Client: Which surface of the target does this minibinder cover?

Consultant: A long beta strand and the neighbouring helices and loops of SecB, a protein-export chaperone from Caulobacteraceae. Every structure and binding outcome here is computed rather than measured.

Client: The target sequence is: MDVRPEVDMGVEMNAKGRPDGLFEVDLKLSVKATNPEGPVFNIELVYGGLFQLANVPQHMVEPTLLVECPRYLFPFARRIVADVTADGGFFPPFMVEPIDFAALYMSQKASGAIGETAGQA

The 83-residue starting binder is: SREVRREGEVEDEDTGRRVRVIAIVIRSPSGIEIKAGKLDARLLAEFKKGDRWPTRSFNPRLERAMIDLALELFAEAQAALDQ

A model of the two together, with the target as the first chain:
Amino acid sequence: MDVRPEVDMGVEMNAKGRPDGLFEVDLKLSVKATNPEGPVFNIELVYGGLFQLANVPQHMVEPTLLVECPRYLFPFARRIVADVTADGGFFPPFMVEPIDFAALYMSQKASGAIGETAGQA
Amino acid sequence: SREVRREGEVEDEDTGRRVRVIAIVIRSPSGIEIKAGKLDARLLAEFKKGDRWPTRSFNPRLERAMIDLALELFAEAQAALDQ
Repeated sequence: MDVRPEVDMGVEMNAKGRPDGLFEVDLKLSVKATNPEGPVFNIELVYGGLFQLANVPQHMVEPTLLVECPRYLFPFARRIVADVTADGGFFPPFMVEPIDFAALYMSQKASGAIGETAGQA
Repeated sequence: SREVRREGEVEDEDTGRRVRVIAIVIRSPSGIEIKAGKLDARLLAEFKKGDRWPTRSFNPRLERAMIDLALELFAEAQAALDQ
């Protein structure tokens, strides 16, 4: 009860343009909980939004899509993970800690040769 | 910055469930605008007890209806913001 399982969490942000000029932005949260007896739960959540940008300078489009837009999505994604773990019988519900999307984005840019998520640069 | 929010609902024809669409239009002092439409989640979850959460099915008719409503709500929110 008071001892929580070991948790591995992954965070990915993705954006793609649409033919109508809108952007789909997805926030993916992966939460895997394990204890010495094996896996406890495994959650894969993609929480998405539809975004339209106006008066955004071209050099700011990517940071807007991959930092600002995920910030708007995060509270809803966090709530869903908490609700799912509560429904699965875990108390207290698992609450995803705040994510520094700007730092994550900058880390991905700095390591550009190794993929889209955090990795060794 | 100024923020205007509008809400509406669409019906998921496959389940009869009503799904909320929330549109937010934000204008910064520099004139940058973001219109954010919040859509439903796609979720997969598994639990150790052998129980499985249902995977939410993707429904392209529902998605299209949600996008169409979001565009209408964006226009309403934009008009209100411009006042």

If I introduce I32R and P54Q, does predicted binding go down?

Consultant: The starting design has no reliable pose, so the old contacts are unknown. Predicted binding goes up sharply, and both mutations stay. Binder Arg32 packs against target Val56 and forms a salt bridge with Glu68, while Gln54 makes no lasting contact. The charge pair may help locate the binder, though neither mutation is tested alone.

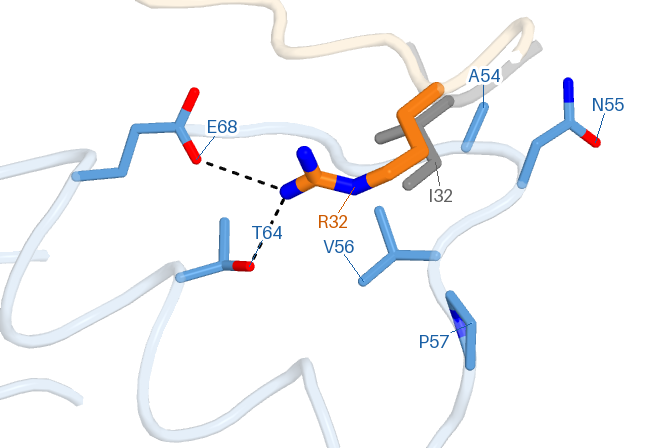
I32R near target Val56 and Glu68, with the old side chain gray, the new one orange and target residues blue. Each close-up shows one of several predicted models, with close polar atoms joined by dashes; the text goes by what most predictions agree on, which may be fewer bonds.

Client: Rate I26G with A36V: helps, hurts, or neutral?

Consultant: Binder Ile26 rests on target Tyr72, and Ala36 on target Phe51. The pair is predicted to hurt and is dropped. Val36 reaches both rings, but Gly26 loses contact, as does binder Gly31 with target Asn55. Glycine may also loosen its strand.

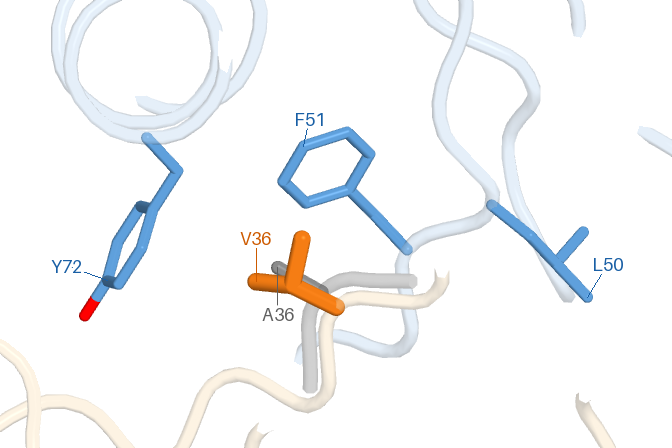
A36V beside target Phe51 and Tyr72.

Client: With D40F, would the modelled binder hold on more firmly?

Consultant: Binder Asp40 only grazes target Val46, Tyr47 and Gly48. Yes, the predicted hold is firmer, and D40F is kept. Phe40 packs against target Gly48 and forms a backbone hydrogen bond with it, suggesting better strand pairing.

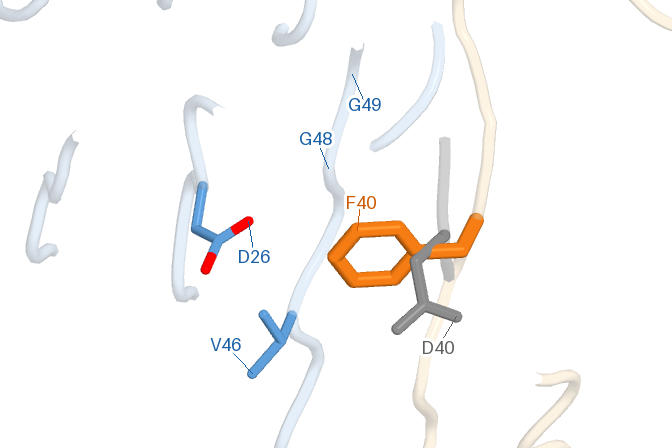
D40F near target Val46 and Gly48.

Client: Before I order L44R, is it expected to hurt binding?

Consultant: Binder Leu44 pairs its backbone with target Glu44. The prediction is essentially neutral, so leucine stays. Arginine keeps that bond, which needs no particular side chain, and binder Arg32 gains a hydrogen bond to target Thr64.

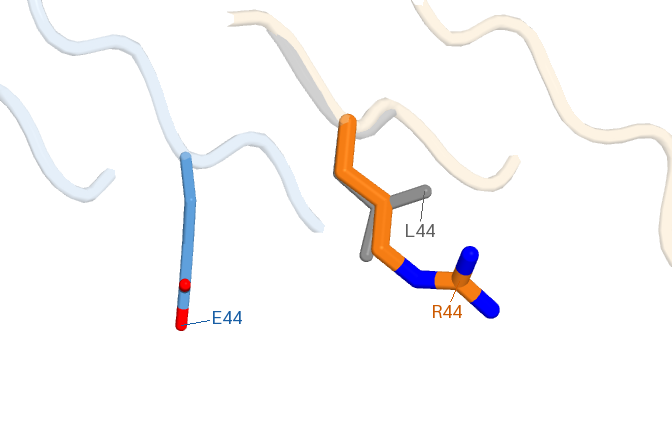
L44R opposite target Glu44.

Client: Does A41R do anything at all?

Consultant: Binder Ala41 lies against target Tyr47. Yes, the mutation strengthens predicted binding and is carried forward. Arg41 forms salt bridges with target Glu24 and Asp26 and a backbone bond with Val46. Binder Phe40 trades its backbone bond for packing on target Leu45 and Tyr47. The acidic patch probably draws arginine over, leaving the hydrophobic patch to phenylalanine.

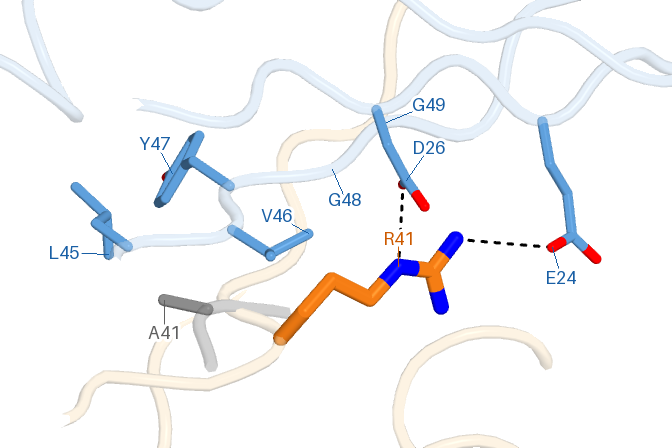
A41R with target Glu24, Asp26, Val46 and Tyr47.

Client: True or false: relative to the best design so far, E46Q would favor predicted binding.

Consultant: Binder Glu46 shares a backbone bond with target Asn42. False; computed binding is about the same, and glutamate remains. Gln46 adds a hydrogen bond to Asn42, perhaps offset by binder Arg56 leaving target Val84.

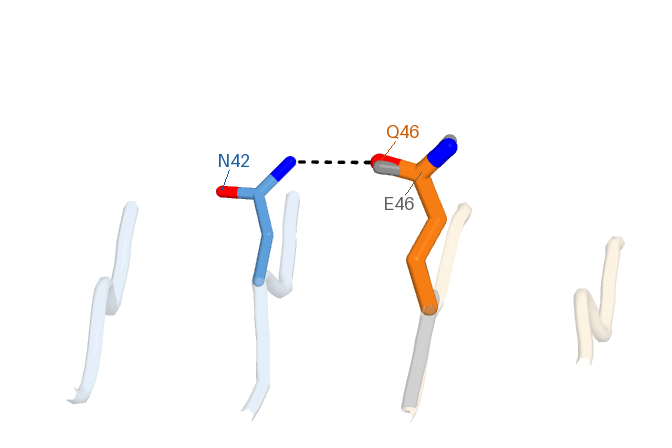
E46Q beside target Asn42.

Client: If I introduce F40E and L43K, does predicted binding go down?

Consultant: Binder Phe40 contacts target Leu45, Tyr47 and Ile80, while Leu43 contacts target Leu45 and Val84. Yes, it drops steeply in the prediction, so neither is kept. Glu40 loses Leu45, Lys43 only skims the surface, and binder Arg41 loses its backbone bond. This greasy patch likely resists buried charges.

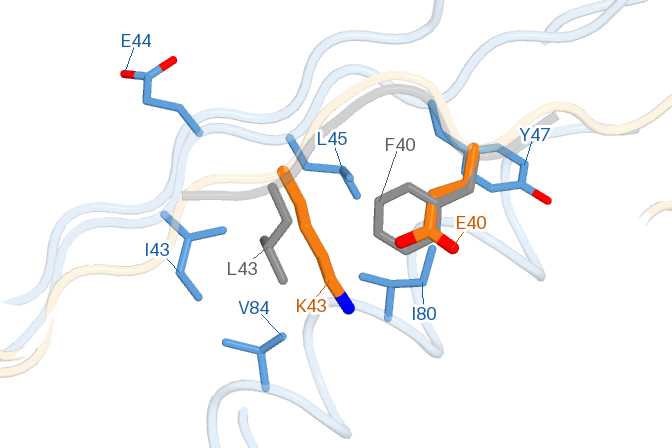
F40E and L43K near target Leu45, Tyr47, Ile80 and Val84.

Client: How do you rate K35H with L71W?

Consultant: Binder Lys35 hydrogen-bonds to target Gln52, and Leu71, on the binder's helix, touches target Leu50. The pair is predicted to hurt badly and is discarded. His35 preserves the Gln52 contacts. Trp71 moves to target Leu22 and Gln52, and binder Phe74 also leaves Leu50, so the bulky ring may displace the helix.

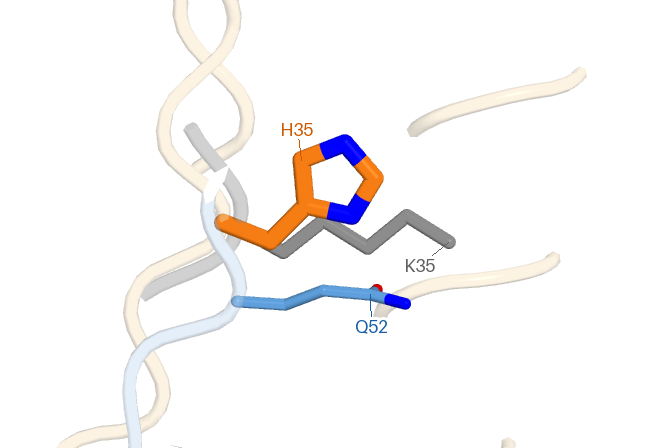
K35H alongside target Gln52.

Client: Would L39E give a firmer modelled grip?

Consultant: Binder Leu39 makes a backbone bond with target Gly48. No, the expected grip is far weaker, and leucine stays. That bond disappears, along with the one between binder Arg41 and target Val46. Glutamate favors strands less than leucine does, which may unsettle the pairing.

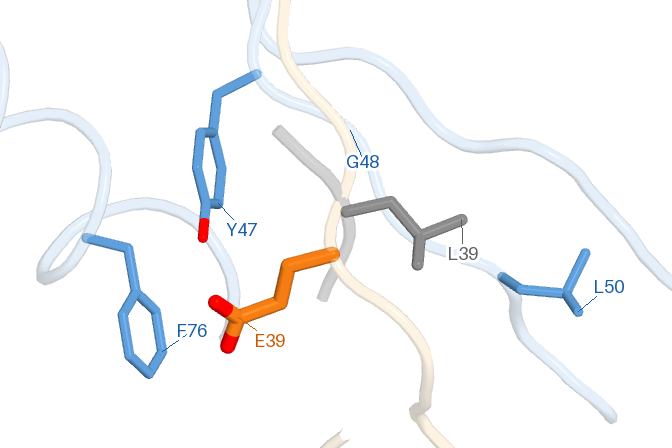
L39E near target Tyr47, Gly48 and Leu50.

Client: Before F47M goes on the order sheet, does it hurt predicted binding?

Consultant: Binder Phe47 nestles among target Phe41, Val84, Thr85, Gly88 and Phe90. Yes, predicted binding suffers greatly, so Phe47 remains. The mutant cannot be placed reliably. A flexible methionine may be a poor substitute for the flat ring.

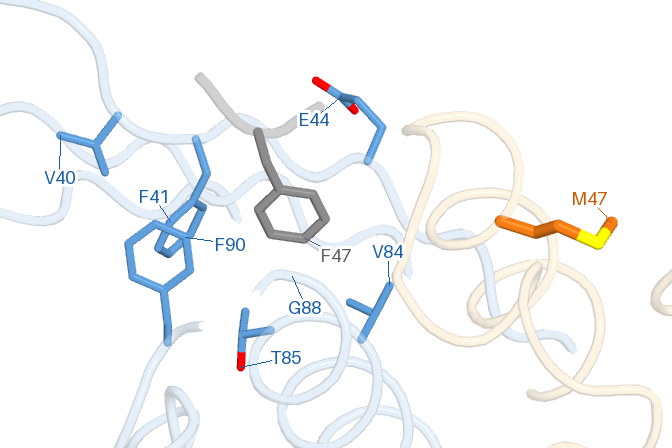
F47M laid onto the earlier design's pose, near target Phe41, Val84 and Phe90.

Client: Does F47M combined with I67L do anything?

Consultant: Binder Phe47 occupies that pocket, while Ile67 brushes target Arg18, Glu24 and Leu50. Yes, computed binding is much weaker than for the best design so far, and both are dropped. Leu67 packs against Arg18 and Leu50, but Met47 misses Thr85, and binder Ala45 and Lys49 lose contacts. Both methionine mutants suggest a poorly filled pocket.

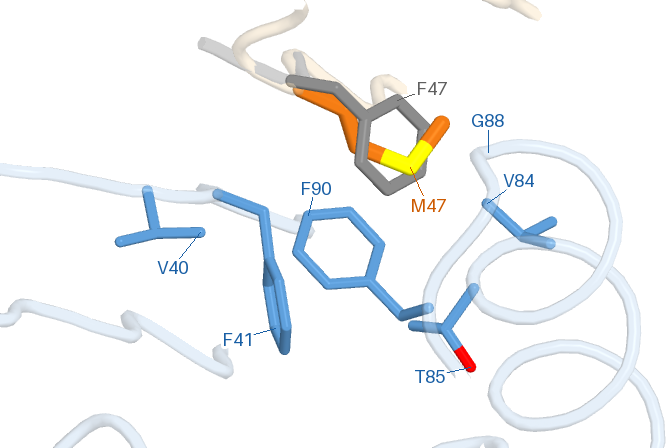
F47M among target Phe41, Val84, Thr85 and Phe90.

Client: True or false: F47W with K49R would favor predicted binding.

Consultant: Beside Phe47's pocket, binder Lys49 hydrogen-bonds to the backbone of target Gly88. False; the pair strongly disfavors modelled binding and is set aside. Arg49 retains the bond, but Trp47 lacks the contacts with target Val84 and Thr85. Tryptophan may be too large to seat properly.

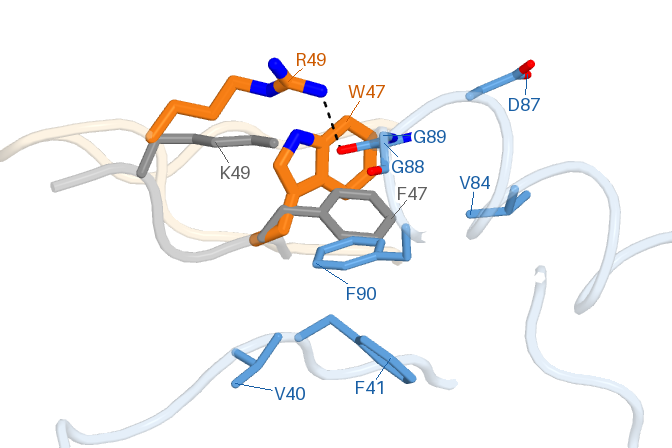
F47W and K49R near target Phe41, Gly88 and Phe90.

Client: If I introduce R41M and L44G, does computed binding fall?

Consultant: Binder Arg41 bridges target Glu24 and Asp26, and Leu44 pairs with target Glu44. Yes, a large fall is predicted, so neither stays. Gly44 keeps its backbone bond, but the salt bridges vanish and Met41 takes binder Phe40's place on target Leu45, Tyr47 and Ile80. The strand seems to slip toward its earlier arrangement.

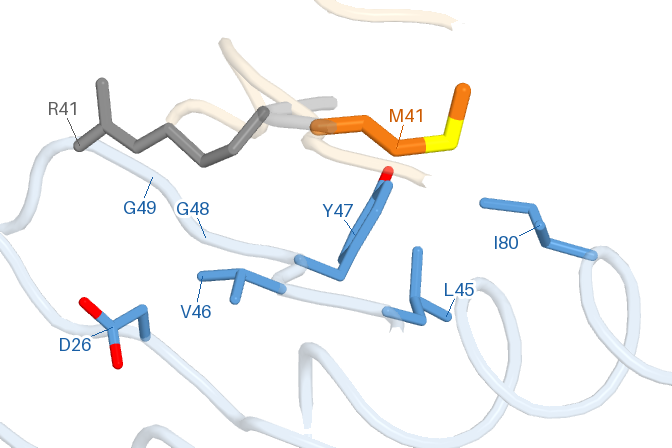
R41M with target Asp26, Leu45, Tyr47 and Ile80.

Client: Rate F47K with E63F: helps, hurts, or neutral?

Consultant: Binder Phe47 fills its pocket, while Glu63 sits near the like-charged target Glu24. The prediction is that it hurts severely, and the mutant is dropped. Phe63 finds no stable contact, and Lys47 retains only target Phe90. Putting a charge at the pocket probably costs more than removing the repulsion saves.

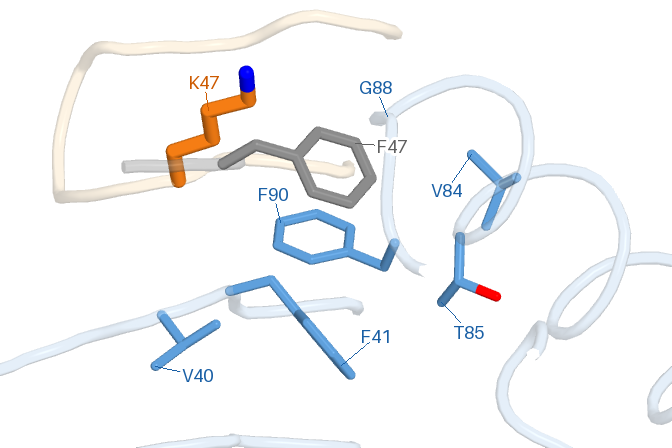
F47K near target Phe41, Val84 and Phe90.

Client: With K48M, would the modelled binder hold more firmly?

Consultant: Binder Lys48 packs against target Val40 and pairs with its backbone. No, the predicted hold is far looser, so lysine stays. No dependable pose emerges, and the old contacts don't explain why methionine fares so poorly.

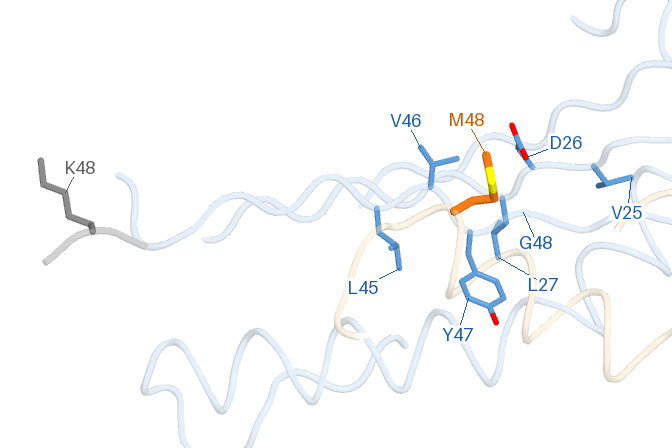
K48M laid onto the earlier design's pose, with target Asp26, Leu45 and Tyr47 drawn.

Client: Before I order R41L, is it expected to hurt?

Consultant: Besides its salt bridges, binder Arg41 packs against target Val46 and Gly48. Yes, predicted binding suffers heavily, and arginine remains. Leucine preserves that packing but loses the salt bridges and the backbone bond to Val46, suggesting that packing alone is insufficient here.

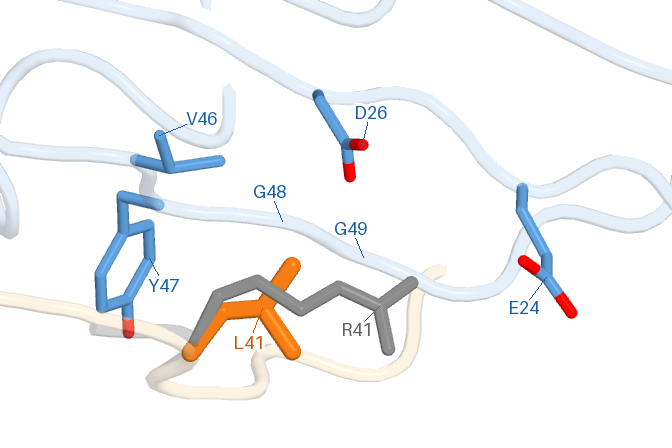
R41L near target Glu24, Asp26, Val46 and Gly48.

Client: Do K38L and L44R together do anything?

Consultant: Binder Lys38 lies against target Tyr47, Tyr72 and Phe76, and Leu44 pairs with target Glu44. Yes, they strengthen predicted binding, and both are kept. Leu38 contacts Tyr47 and Phe76, while Arg44 maintains the backbone bond. L44R alone is neutral in an earlier design, so the gain likely comes from replacing a charge among aromatic rings with leucine.

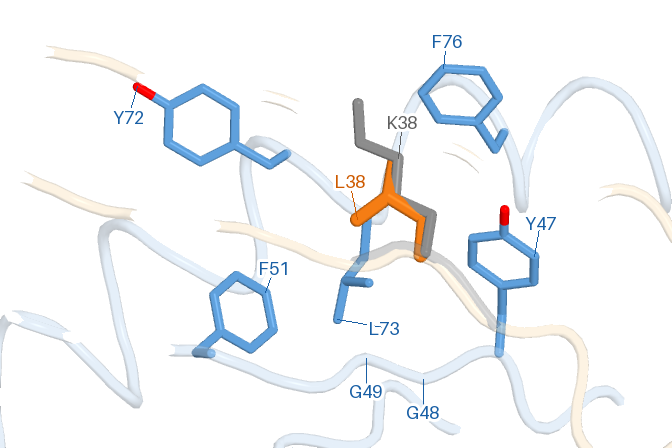
K38L among target Tyr47, Tyr72 and Phe76.

Client: Which design comes out best overall?

Consultant: The one carrying I32R, K38L, D40F, A41R, L44R and P54Q. It has a confidently modelled interface and is predicted to bind far better than the start.

Its sequence is: SREVRREGEVEDEDTGRRVRVIAIVIRSPSGREIKAGLLFRRLRAEFKKGDRWQTRSFNPRLERAMIDLALELFAEAQAALDQ

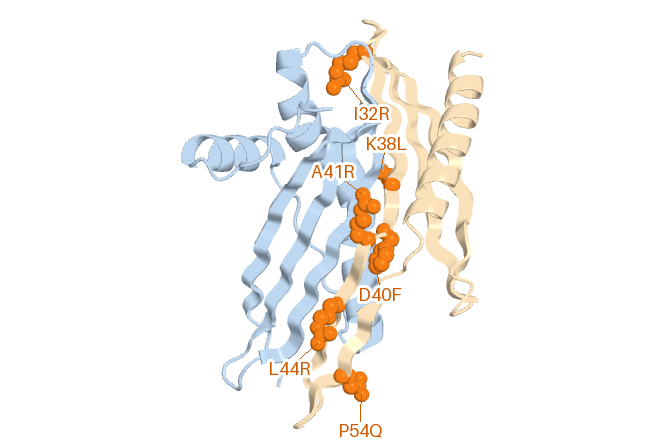
The final complex, with the target pale blue, the binder pale orange and side chains that differ from the start as orange spheres.

Client: So what does this target want from a binder?

Consultant: The predictions favor a long binder strand that pairs its backbone with the target from Val40 to Ala54, with side chains matched to each patch along the way.

Hydrophobic patches favor nonpolar partners: binder Leu38 against target Tyr47 and Phe76, and binder Phe40 and Leu43 over the target's Leu45, Ile80 and Val84 region. At binder position 47, phenylalanine suits the pocket by target Phe41 and Phe90; every mutant with methionine, tryptophan or lysine there fares much worse.

Acidic patches favor arginine: binder Arg41 pairs with target Asp26 in the final model, and Arg32 with target Glu68. Binder positions 44 and 46 bond mainly through the backbone and tolerate arginine and glutamine, respectively.

The predictions also favor keeping binder Ile26, Lys48 and Leu71, and avoiding charges at 39, 40 and 43, nonpolar replacements at 41, and new glycines in the strands, though several of these lessons rest on paired mutations.